A tyrosine on a strand of the target, a bacterial DUF2958 domain-containing protein, lay at the heart of the binding site. Both chains of the starting antibody Fv met it, and nonpolar side chains and glutamates lay nearby. All structures were computed, and every effect on binding was inferred from a model's assessment of the interface, not measured.

Target sequence: MKLLTAADRRALPALYAQESRGYDAVAYVKFFDPCGAATWYITEFDGDDILFGLCDLGFGEPELGYVNLSELQAVRGPLGLGVERDLYWTPRALRECAVSGVLR

Starting design: VH: EVQLVESGGGLVQPGGSLRLSCAASGFTLSSYAIHWVRQAPGKGLEWVASIYSKKNLKSYADSVKGRFTISADTSKNTAYLQMNSLRAEDTAVYYCAREDILEILGVIILRNGMDYWGQGTLVTVSS VL: DIQMTQSPSSLSASVGDRVTITCRASQSIYSKLAWYQQKPGKAPKLLIYSASTLQSGVPSRFSGSRSGTDFTLTISSLQPEDFATYYCQQYLRLRATFGQGTKVEIK

Computed backbone of the complex, before any changes:
């Protein structure tokens, strides 16, 4: 499944563009694993393959990290389902993406 | 045993160029982030550039962007720093260091800070 | 850029003293902070990562803590070999920033 739309590619700022915003950085896109607990809140994109965001992988505290779009699109779970884009996501600050005490 | 050995430092005139090498042994260089950090005489540590060659992820300090290029040759297990248009303020000991990368479900997380450092190579930019 | 403000710039202490060095980040870096020790003429040595996790082989007299964007390195009982300069460093992204350093001198 293609995870980014043309609109997403236009909205996502370049890597480091939101560095100074800290918790106020906006997550423009949310991805999730429908077969598990993993969730990716994407704040930045290099225009090619490198995403950056808050990644909650379901077995620890969420972490900021880089992820390759191509690799994320290739993920398949035990049921053969891949990572999905949250179609109802509205952009919001990272501080609004995590329950209090979830960010490390 | 993990080792990083820098080489290629020396005396160069302003406007000149040098290429530094960071030869890694005891680990696969492409599986770690490699950093160049410099220290001017009597001054603190200043980060210069980083590479995670497995994913072609690179970054540069603003002070060197456009003048310095970081690269890696995985067949030689070596990282490089090409330094062009050198200035007097680039005079420093240049260290290379590695940083462990955690990869889970394609996510790349910086984890441990810089756990192993080389002994440095001196670059002097002077007329 | 994320600025790391380290204090004090230098201090003098006696063997056996408790030493505290602080570092403040200009924005949240979560727990992505490392402390390094550097002796004259030597490369830095990692002491602590993730704000409070002791690197293997580092004596237990070293500890780190975090309160928001304020980070502290503590040496519970200063030893002669601890005479060095200490740096904090954020590693939130593949773009590091160091504090300016704290020189610890023995009286």
């Amino acid at each position: 499944m293609k995870l980014l739309t043309a609109a997403d590619r236009r909205a996502l700022p370049a890597l480091y563009a939101q560095e100074s915003r800290g918790y106020d950085a906006v997550a423009y896109v949310k991805f999730f694993d429908p077969c598990g607990a993993a969730t990716w809140y994407i704040t930045e994109f290099d225009g090619d393959d490198i995403l950056f965001g808050l990644c909650d992988l379901g077995f620890g505290e969420p972490e900021l990290g880089y992820v390759n779009l191509s690799e994320l699109q290739a993920v398949r779970g035990p049921l053969g389902l891949g990572v999905e884009r949250d179609l109802y996501w509205t952009p919001r600050a990272l501080r609004e993406c995590a329950v209090s005490g979830v960010l490390r | 045993e993990v080792q990083l050995v820098e080489s290629g430092g020396g005396l160069v005139q302003p406007g000149g160029s040098l290429r530094l090498s960071c030869a890694a042994s005891g680990f696969t260089l492409s599986s770690y982030a490699i950093h160049w950090v410099r220290q001017a005489p009597g001054k603190g540590l200043e980060w210069v550039a980083s590479i995670y060659s497995k994913k072609n992820l690179k970054s540069y300090a603003d002070s060197v962007k456009g003048r310095f290029t970081i690269s890696a040759d995985t067949s030689k297990n070596t990282a490089y720093l090409q330094m062009n248009s050198l200035r007097a303020e680039d005079t420093a000991v240049y260290y290379c260091a590695r940083e462990d990368i955690l990869e889970i479900l394609g996510v790349i997380i910086l984890r441990n800070g810089m756990d192993y450092w080389g002994q440095g190579t001196l670059v002097t930019v002077s007329s | 850029d994320i600025q790391m403000t380290q204090s004090p710039s230098s201090l003098s202490a006696s063997v056996g003293d408790r030493v505290t060095i602080t570092c403040r980040a200009s924005q949240s870096i979560y727990s992505k902070l490392a402390w390094y020790q550097q002796k004259p003429g030597k490369a830095p040595k990692l002491l602590i990562y993730s704000a409070s996790t002791l690197q293997s082989g580092v004596p237990s007299r070293f500890s780190g803590s975090r309160s928001g964007t304020d980070f502290t390195l503590t040496i519970s009982s200063l030893q002669p070999e601890d005479f060095a300069t200490y740096y904090c460093q954020q590693y939130l992204r593949l773009r590091a920033t160091f504090g300016q350093g704290t020189k610890v001198e023995i009286k």

Antibody residues are marked HC (heavy chain) or LC (light chain), and unmarked residues belong to the target. Numbering is sequential along each chain. The central tyrosine, Tyr66, hydrogen-bonded backbone to backbone with HC Ile108 in CDR-H3, while neighboring HC Val107 rested against Trp40, Cys55, Leu57, Gly65 and Val67.

## Variant 1: LC 30

The first substitution was LC tyrosine 30 to valine, in CDR-L1, where the ring had lain against Tyr23 and Leu64. Against the starting design, the variant won on predicted affinity and was carried forward. Valine touched Val102 instead, and LC Arg95 gained a salt bridge to Glu19. A compact side chain may have fitted this spot more easily.

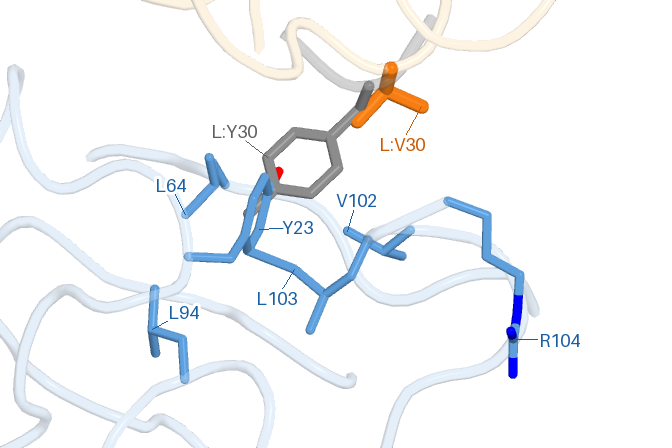
LC tyrosine 30 to valine near Tyr23, Leu64 and Val102, with the old side chain gray, the new one orange and target residues blue. The close-ups each come from a single predicted structure, whose polar contacts are dashed; some don't hold up in repeat predictions, and the text doesn't count them.

## Variant 2: HC 59 and LC 95

HC serine 59 to aspartate (CDR-H2) was paired with LC arginine 95 to tryptophan (CDR-L3). The serine had grazed Tyr16, while the arginine had contacted Tyr16 and paired with Glu19. Predicted affinity fell relative to the best design so far. Aspartate hydrogen-bonded to Tyr16, but tryptophan offered Glu19 only neutral contact. Making the binder more negative near a glutamate may have been costly, though neither substitution was tested alone.

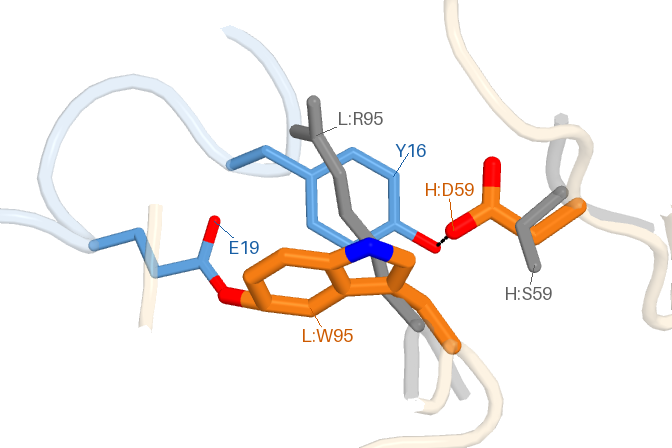
LC arginine 95 to tryptophan and HC serine 59 to aspartate, with Tyr16 and Glu19.

## Variant 3: HC 109 and LC 92

HC isoleucine 109 to methionine (CDR-H3) and LC leucine 92 to histidine (CDR-L3) replaced residues touching Glu63 and Leu64, respectively. According to the structural model, binding was essentially unaffected. Both contacts persisted, methionine also reached Leu57, and histidine hydrogen-bonded to Tyr23. The added contacts brought no evident benefit, so the pair was not kept.

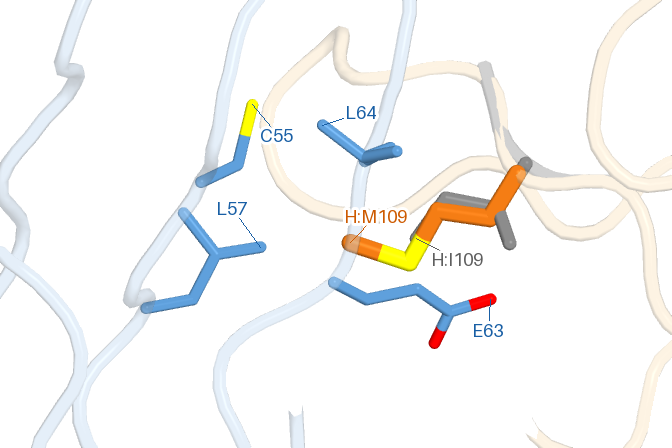
HC isoleucine 109 to methionine, with Cys55, Leu57, Glu63 and Leu64.

## Variant 4: LC 30 and 93

LC valine 30 to phenylalanine accompanied LC arginine 93 to tyrosine. The valine had touched Val102. The arginine, in CDR-L3, had lain against Tyr16, Glu19 and Phe52 and formed a salt bridge with Glu44. One would expect this variant to bind far more weakly than the best design so far. Phenylalanine spread over Tyr23, Leu64, Leu103 and Arg104, while tyrosine kept the arginine's neighbors but made only a hydrogen bond to Glu44. The lost charge pair, the bulkier ring at LC 30, or both could have been responsible.

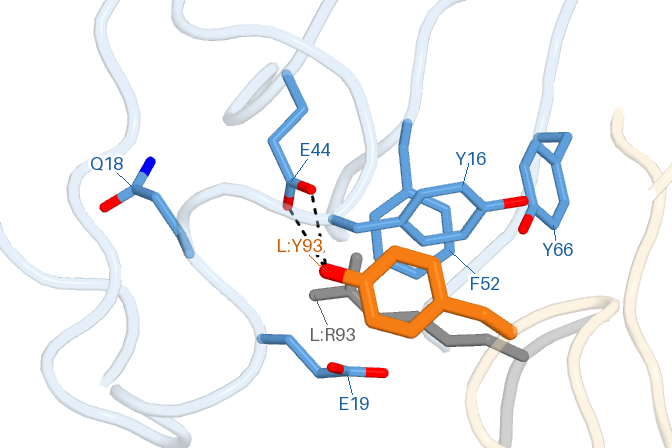
LC arginine 93 to tyrosine among Tyr16, Glu19, Glu44 and Phe52.

## Variant 5: HC 59 and LC 30

HC serine 59 to valine and LC valine 30 to proline altered a faint contact with Tyr16 and the contact with Val102. The variant tied with the best design so far on predicted affinity and was set aside. The new valine settled against Tyr16, and proline touched Tyr23 as well as Val102. LC 30 apparently tolerated another compact residue.

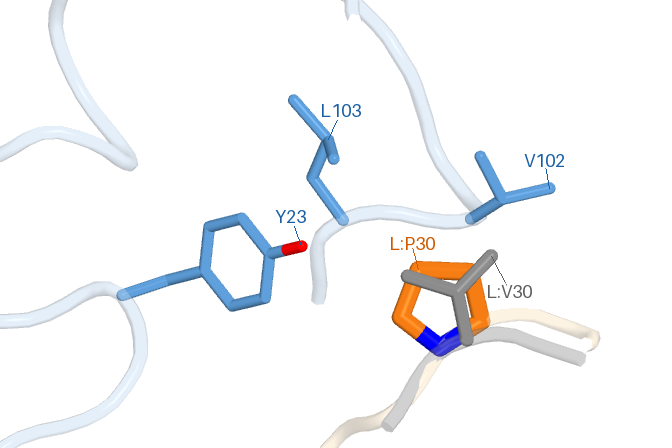
LC valine 30 to proline, with Tyr23, Val102 and Leu103.

## Variant 6: HC 108

HC isoleucine 108 to proline changed the residue that both leaned on Tyr66 and bonded to its backbone. Computed affinity was compromised. Proline still touched Tyr66, but the hydrogen bond disappeared. Because proline lacks an amide hydrogen and restricts the backbone, it was probably a poor partner for the target's strand.

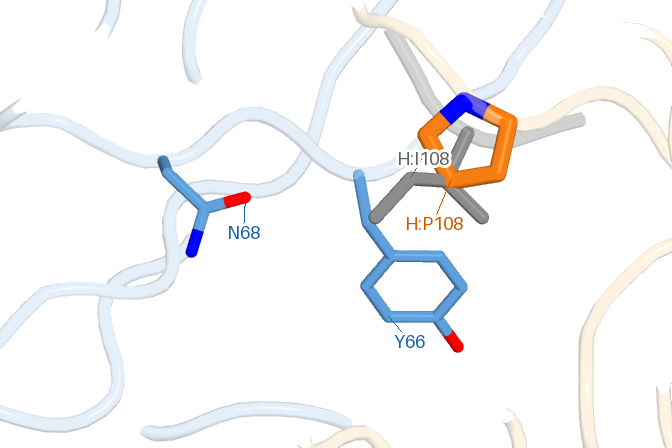
HC isoleucine 108 to proline beside Tyr66 and Asn68.

## Variant 7: HC 106 and LC 30

HC glycine 106 to valine (CDR-H3) was combined with LC valine 30 to aspartate. The glycine had only brushed Tyr66, Val67, Asn68 and Glu71, and the valine had touched Val102. In the model, the pair increased binding, and it became the best design so far. HC Val106 nestled against helical Glu71 and Leu72, LC Asp30 hydrogen-bonded to Tyr23, and HC Glu103 no longer sat close to the like-charged Glu71. Filling the space beside the helix and adding a polar bond were both plausible contributions, but they could not be separated.

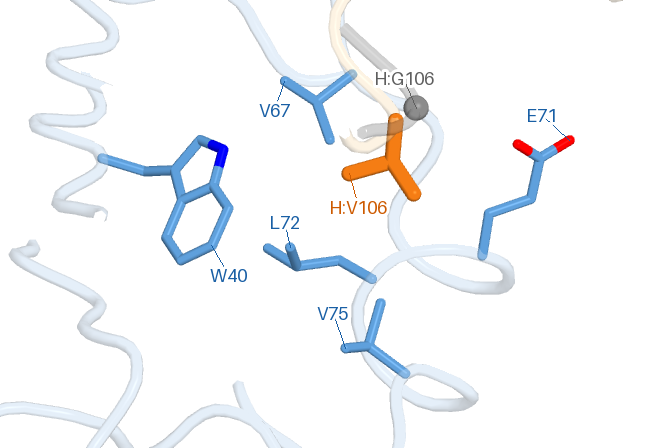
HC glycine 106 to valine, with Trp40, Val67, Glu71, Leu72 and Val75.

## Variant 8: HC 55 and 109

HC lysine 55 to arginine (CDR-H2) came with HC isoleucine 109 to leucine. The lysine had contacted Asn68 and formed a salt bridge with Glu71, and the isoleucine had touched Glu63. This variant was expected to bind more tightly than the best design so far, and it took that place. Arginine preserved the salt bridge and added a hydrogen bond to Asn68 involving the backbone. Leucine stayed on Glu63, which gained a salt bridge from HC Arg111. The richer polar network may explain the gain, without singling out either substitution.

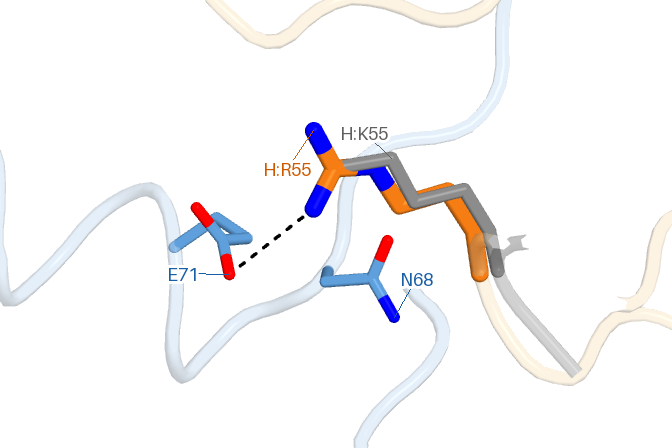
HC lysine 55 to arginine beside Asn68 and Glu71.

## Variant 9: HC 56 and 105

HC asparagine 56 to glutamine (CDR-H2) was tried with HC leucine 105 to asparagine (CDR-H3). The former residue had scarcely reached Ile50, whereas the latter had rested on Leu57 and Phe59. Predicted affinity matched that of the best design so far, which was retained. Glutamine remained peripheral, and HC Asn105 only skimmed Trp40 and Leu57. The leucine's contacts seemed dispensable, perhaps because HC Ile104 covered the same patch.

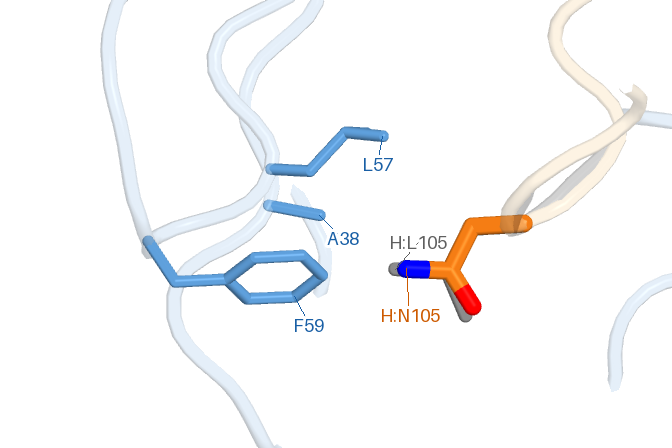
HC leucine 105 to asparagine, with Ala38, Leu57 and Phe59.

## Variant 10: LC 28 and 95

LC serine 28 to asparagine (CDR-L1) and LC arginine 95 to histidine replaced residues contacting Tyr23 and Tyr16, respectively. Computed affinity was practically unaltered, and neither was adopted. Both contacts survived. Histidine formed a backbone hydrogen bond with Tyr16 as LC Leu94 lost its own, possibly an even exchange.

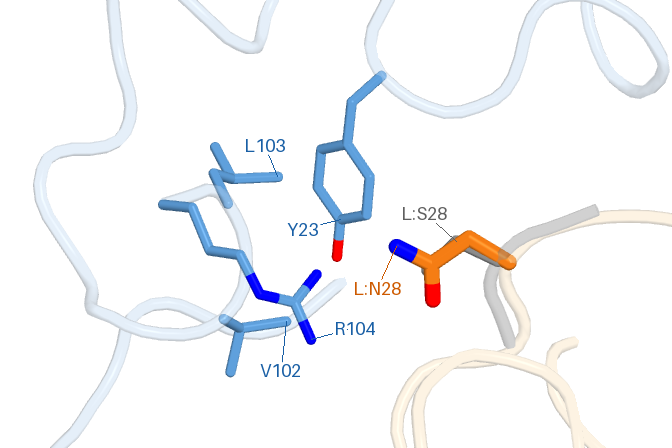
LC serine 28 to asparagine, with Tyr23, Val102, Leu103 and Arg104.

## Variant 11: HC 111 and LC 27

HC arginine 111 to asparagine (CDR-H3) accompanied LC glutamine 27 to leucine (CDR-L1). The arginine had paired with Glu63, and the glutamine had hydrogen-bonded to the backbone of Glu19. The model indicated no real change in binding, so the best design so far stood. Asparagine made no lasting contact, and leucine touched Ser20. Neither lost bond appeared essential, perhaps in part because LC Lys32 also supplied a positive charge to Glu63.

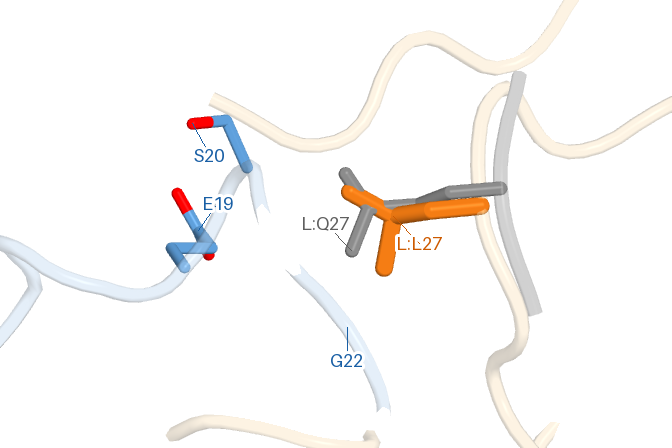
LC glutamine 27 to leucine near Glu19, Ser20 and Gly22.

## Variant 12: HC 56

HC asparagine 56 to glycine removed a side chain at the fringe of Ile50. One would expect the variant to bind about as tightly as the best design so far, and it was not kept. Glycine was equally marginal, suggesting that this side chain contributed little.

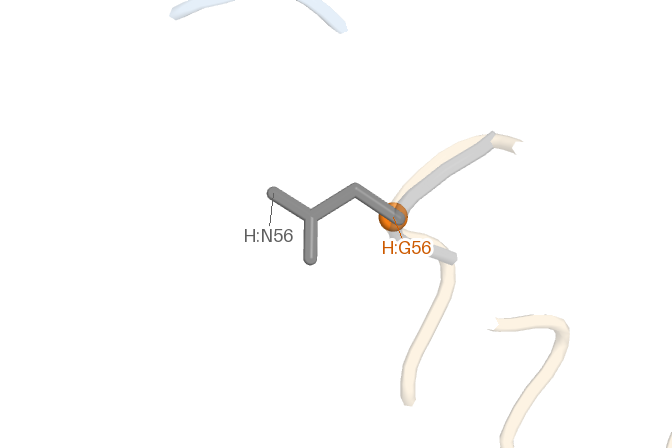
HC asparagine 56 to glycine, with no target residue near enough to be drawn.

## Variant 13: HC 55 and LC 95

HC arginine 55 to isoleucine was paired with LC arginine 95 to proline. The HC arginine had bonded to Asn68 and Glu71, and the LC arginine had lain against Tyr16. Against the best design so far, the variant lost heavily on predicted affinity. Isoleucine touched Ile50 and Asn68 but made neither polar bond, while proline remained on Tyr16. Leaving Glu71 unpaired was a likely cost, and proline may also have strained CDR-L3.

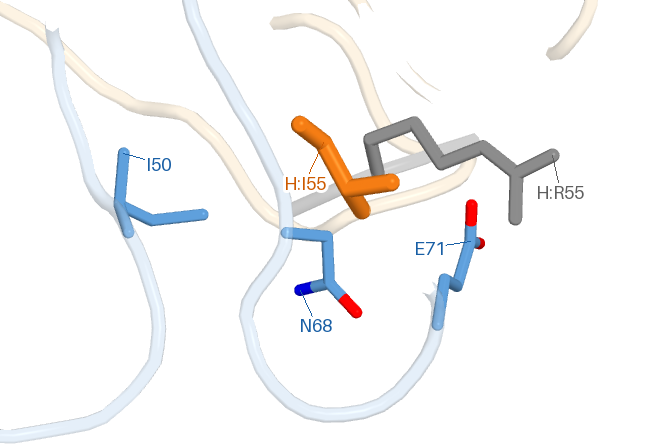
HC arginine 55 to isoleucine, with Ile50, Asn68 and Glu71.

## Variant 14: LC 30 and 93

LC aspartate 30 to phenylalanine and LC arginine 93 to methionine replaced the hydrogen-bond partner of Tyr23 and the salt-bridge partner of Glu44. Computed affinity was severely compromised. Phenylalanine lay on Tyr23 and Leu64, and methionine still touched Tyr16, Glu19 and Phe52, but both polar bonds vanished. As in variant 4, nonpolar contact seemed a poor substitute for the charge at LC 93. Both variants carried LC Phe30, however, so the cause remained ambiguous.

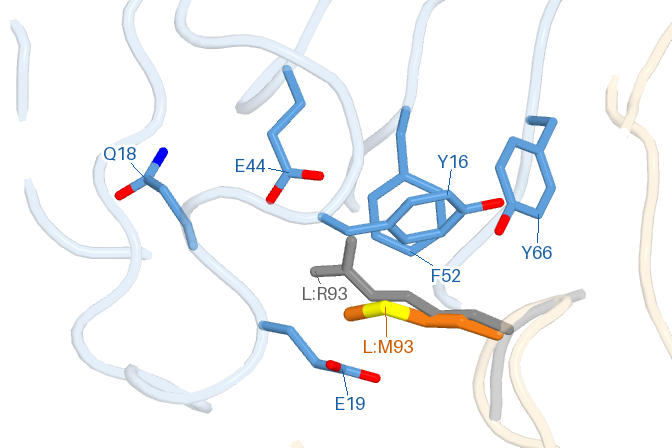
LC arginine 93 to methionine among Tyr16, Glu19, Glu44 and Phe52.

## Variant 15: LC 32 and 92

LC lysine 32 to arginine (CDR-L1) came with LC leucine 92 to glycine. The lysine had formed a salt bridge with Glu63, and the leucine had covered Leu64. According to the model, binding decreased. Despite its charge, arginine missed Glu63 and merely grazed Leu64, while glycine made no stable contact. Losing hold of these adjacent strand residues probably explained the decline.

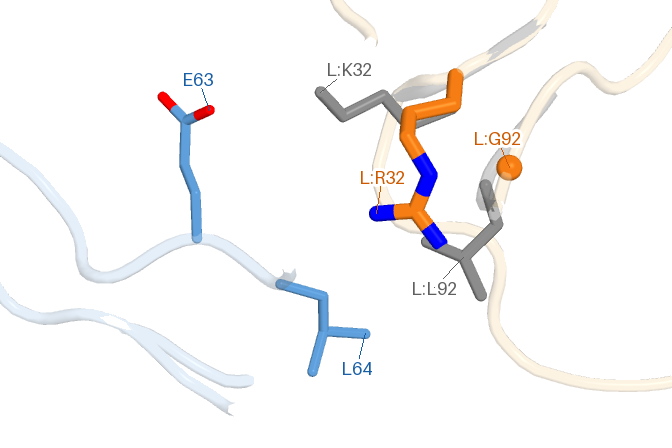
LC lysine 32 to arginine and LC leucine 92 to glycine, with Glu63 and Leu64.

## Variant 16: HC 55 and LC 32

HC arginine 55 to valine and LC lysine 32 to glutamate replaced the salt-bridge partners of Glu71 and Glu63, respectively. The variant was expected to bind more weakly than the best design so far. Valine touched only Ile50, LC Glu32 faced Glu63, and HC Glu103 again approached Glu71. Exchanging attraction for repulsion was the likely penalty, although the contacts did not explain why it was milder than in variant 13.

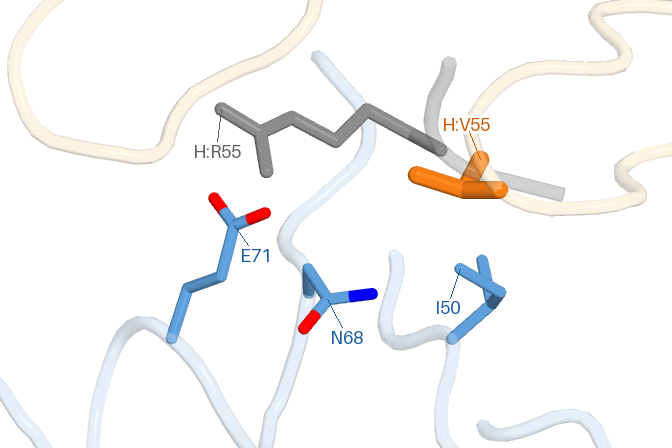
HC arginine 55 to valine, with Ile50, Asn68 and Glu71.

## What the target favored

The best design overall was variant 8, with a confidently modelled interface and predicted binding far stronger than at the start. It carried HC lysine 55 to arginine, HC glycine 106 to valine, HC isoleucine 109 to leucine and LC tyrosine 30 to aspartate.

Final design: VH: EVQLVESGGGLVQPGGSLRLSCAASGFTLSSYAIHWVRQAPGKGLEWVASIYSKRNLKSYADSVKGRFTISADTSKNTAYLQMNSLRAEDTAVYYCAREDILEILVVILLRNGMDYWGQGTLVTVSS VL: DIQMTQSPSSLSASVGDRVTITCRASQSIDSKLAWYQQKPGKAPKLLIYSASTLQSGVPSRFSGSRSGTDFTLTISSLQPEDFATYYCQQYLRLRATFGQGTKVEIK

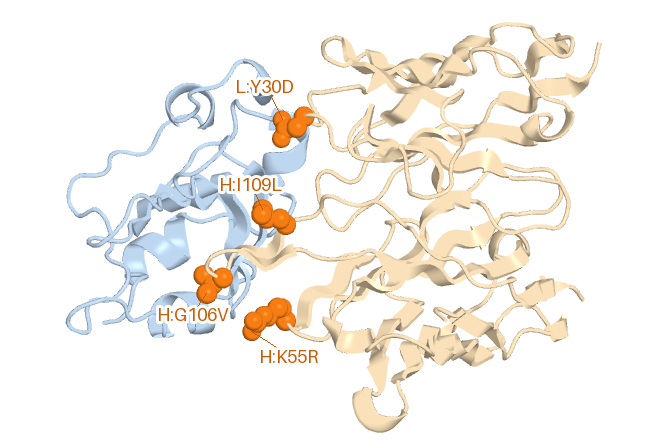
The final complex, with the target pale blue, the binder pale orange and side chains that differ from the start as orange spheres.

The predictions favored a nonpolar CDR-H3 core, with valine at HC 106 against Glu71, Leu72 and Val75, and a backbone at HC 108 able to hydrogen-bond with Tyr66. HC Val107 occupied the Trp40 patch, though it was never varied. Around this core they favored well-placed positive charges: arginine at HC 55 for Glu71, arginine at LC 93 for Glu44 and lysine at LC 32 for Glu63. LC 30 suited a compact residue, and LC 92 a side chain large enough to reach Leu64. HC 56, 105 and 111 and LC 27 and 28 appeared tolerant.

The clearest thing to avoid was proline at HC 108. On the less certain evidence of paired substitutions, the predictions also disfavored phenylalanine at LC 30, tryptophan or proline at LC 95, neutral residues at HC 55 or LC 93, and a negative charge facing Glu63.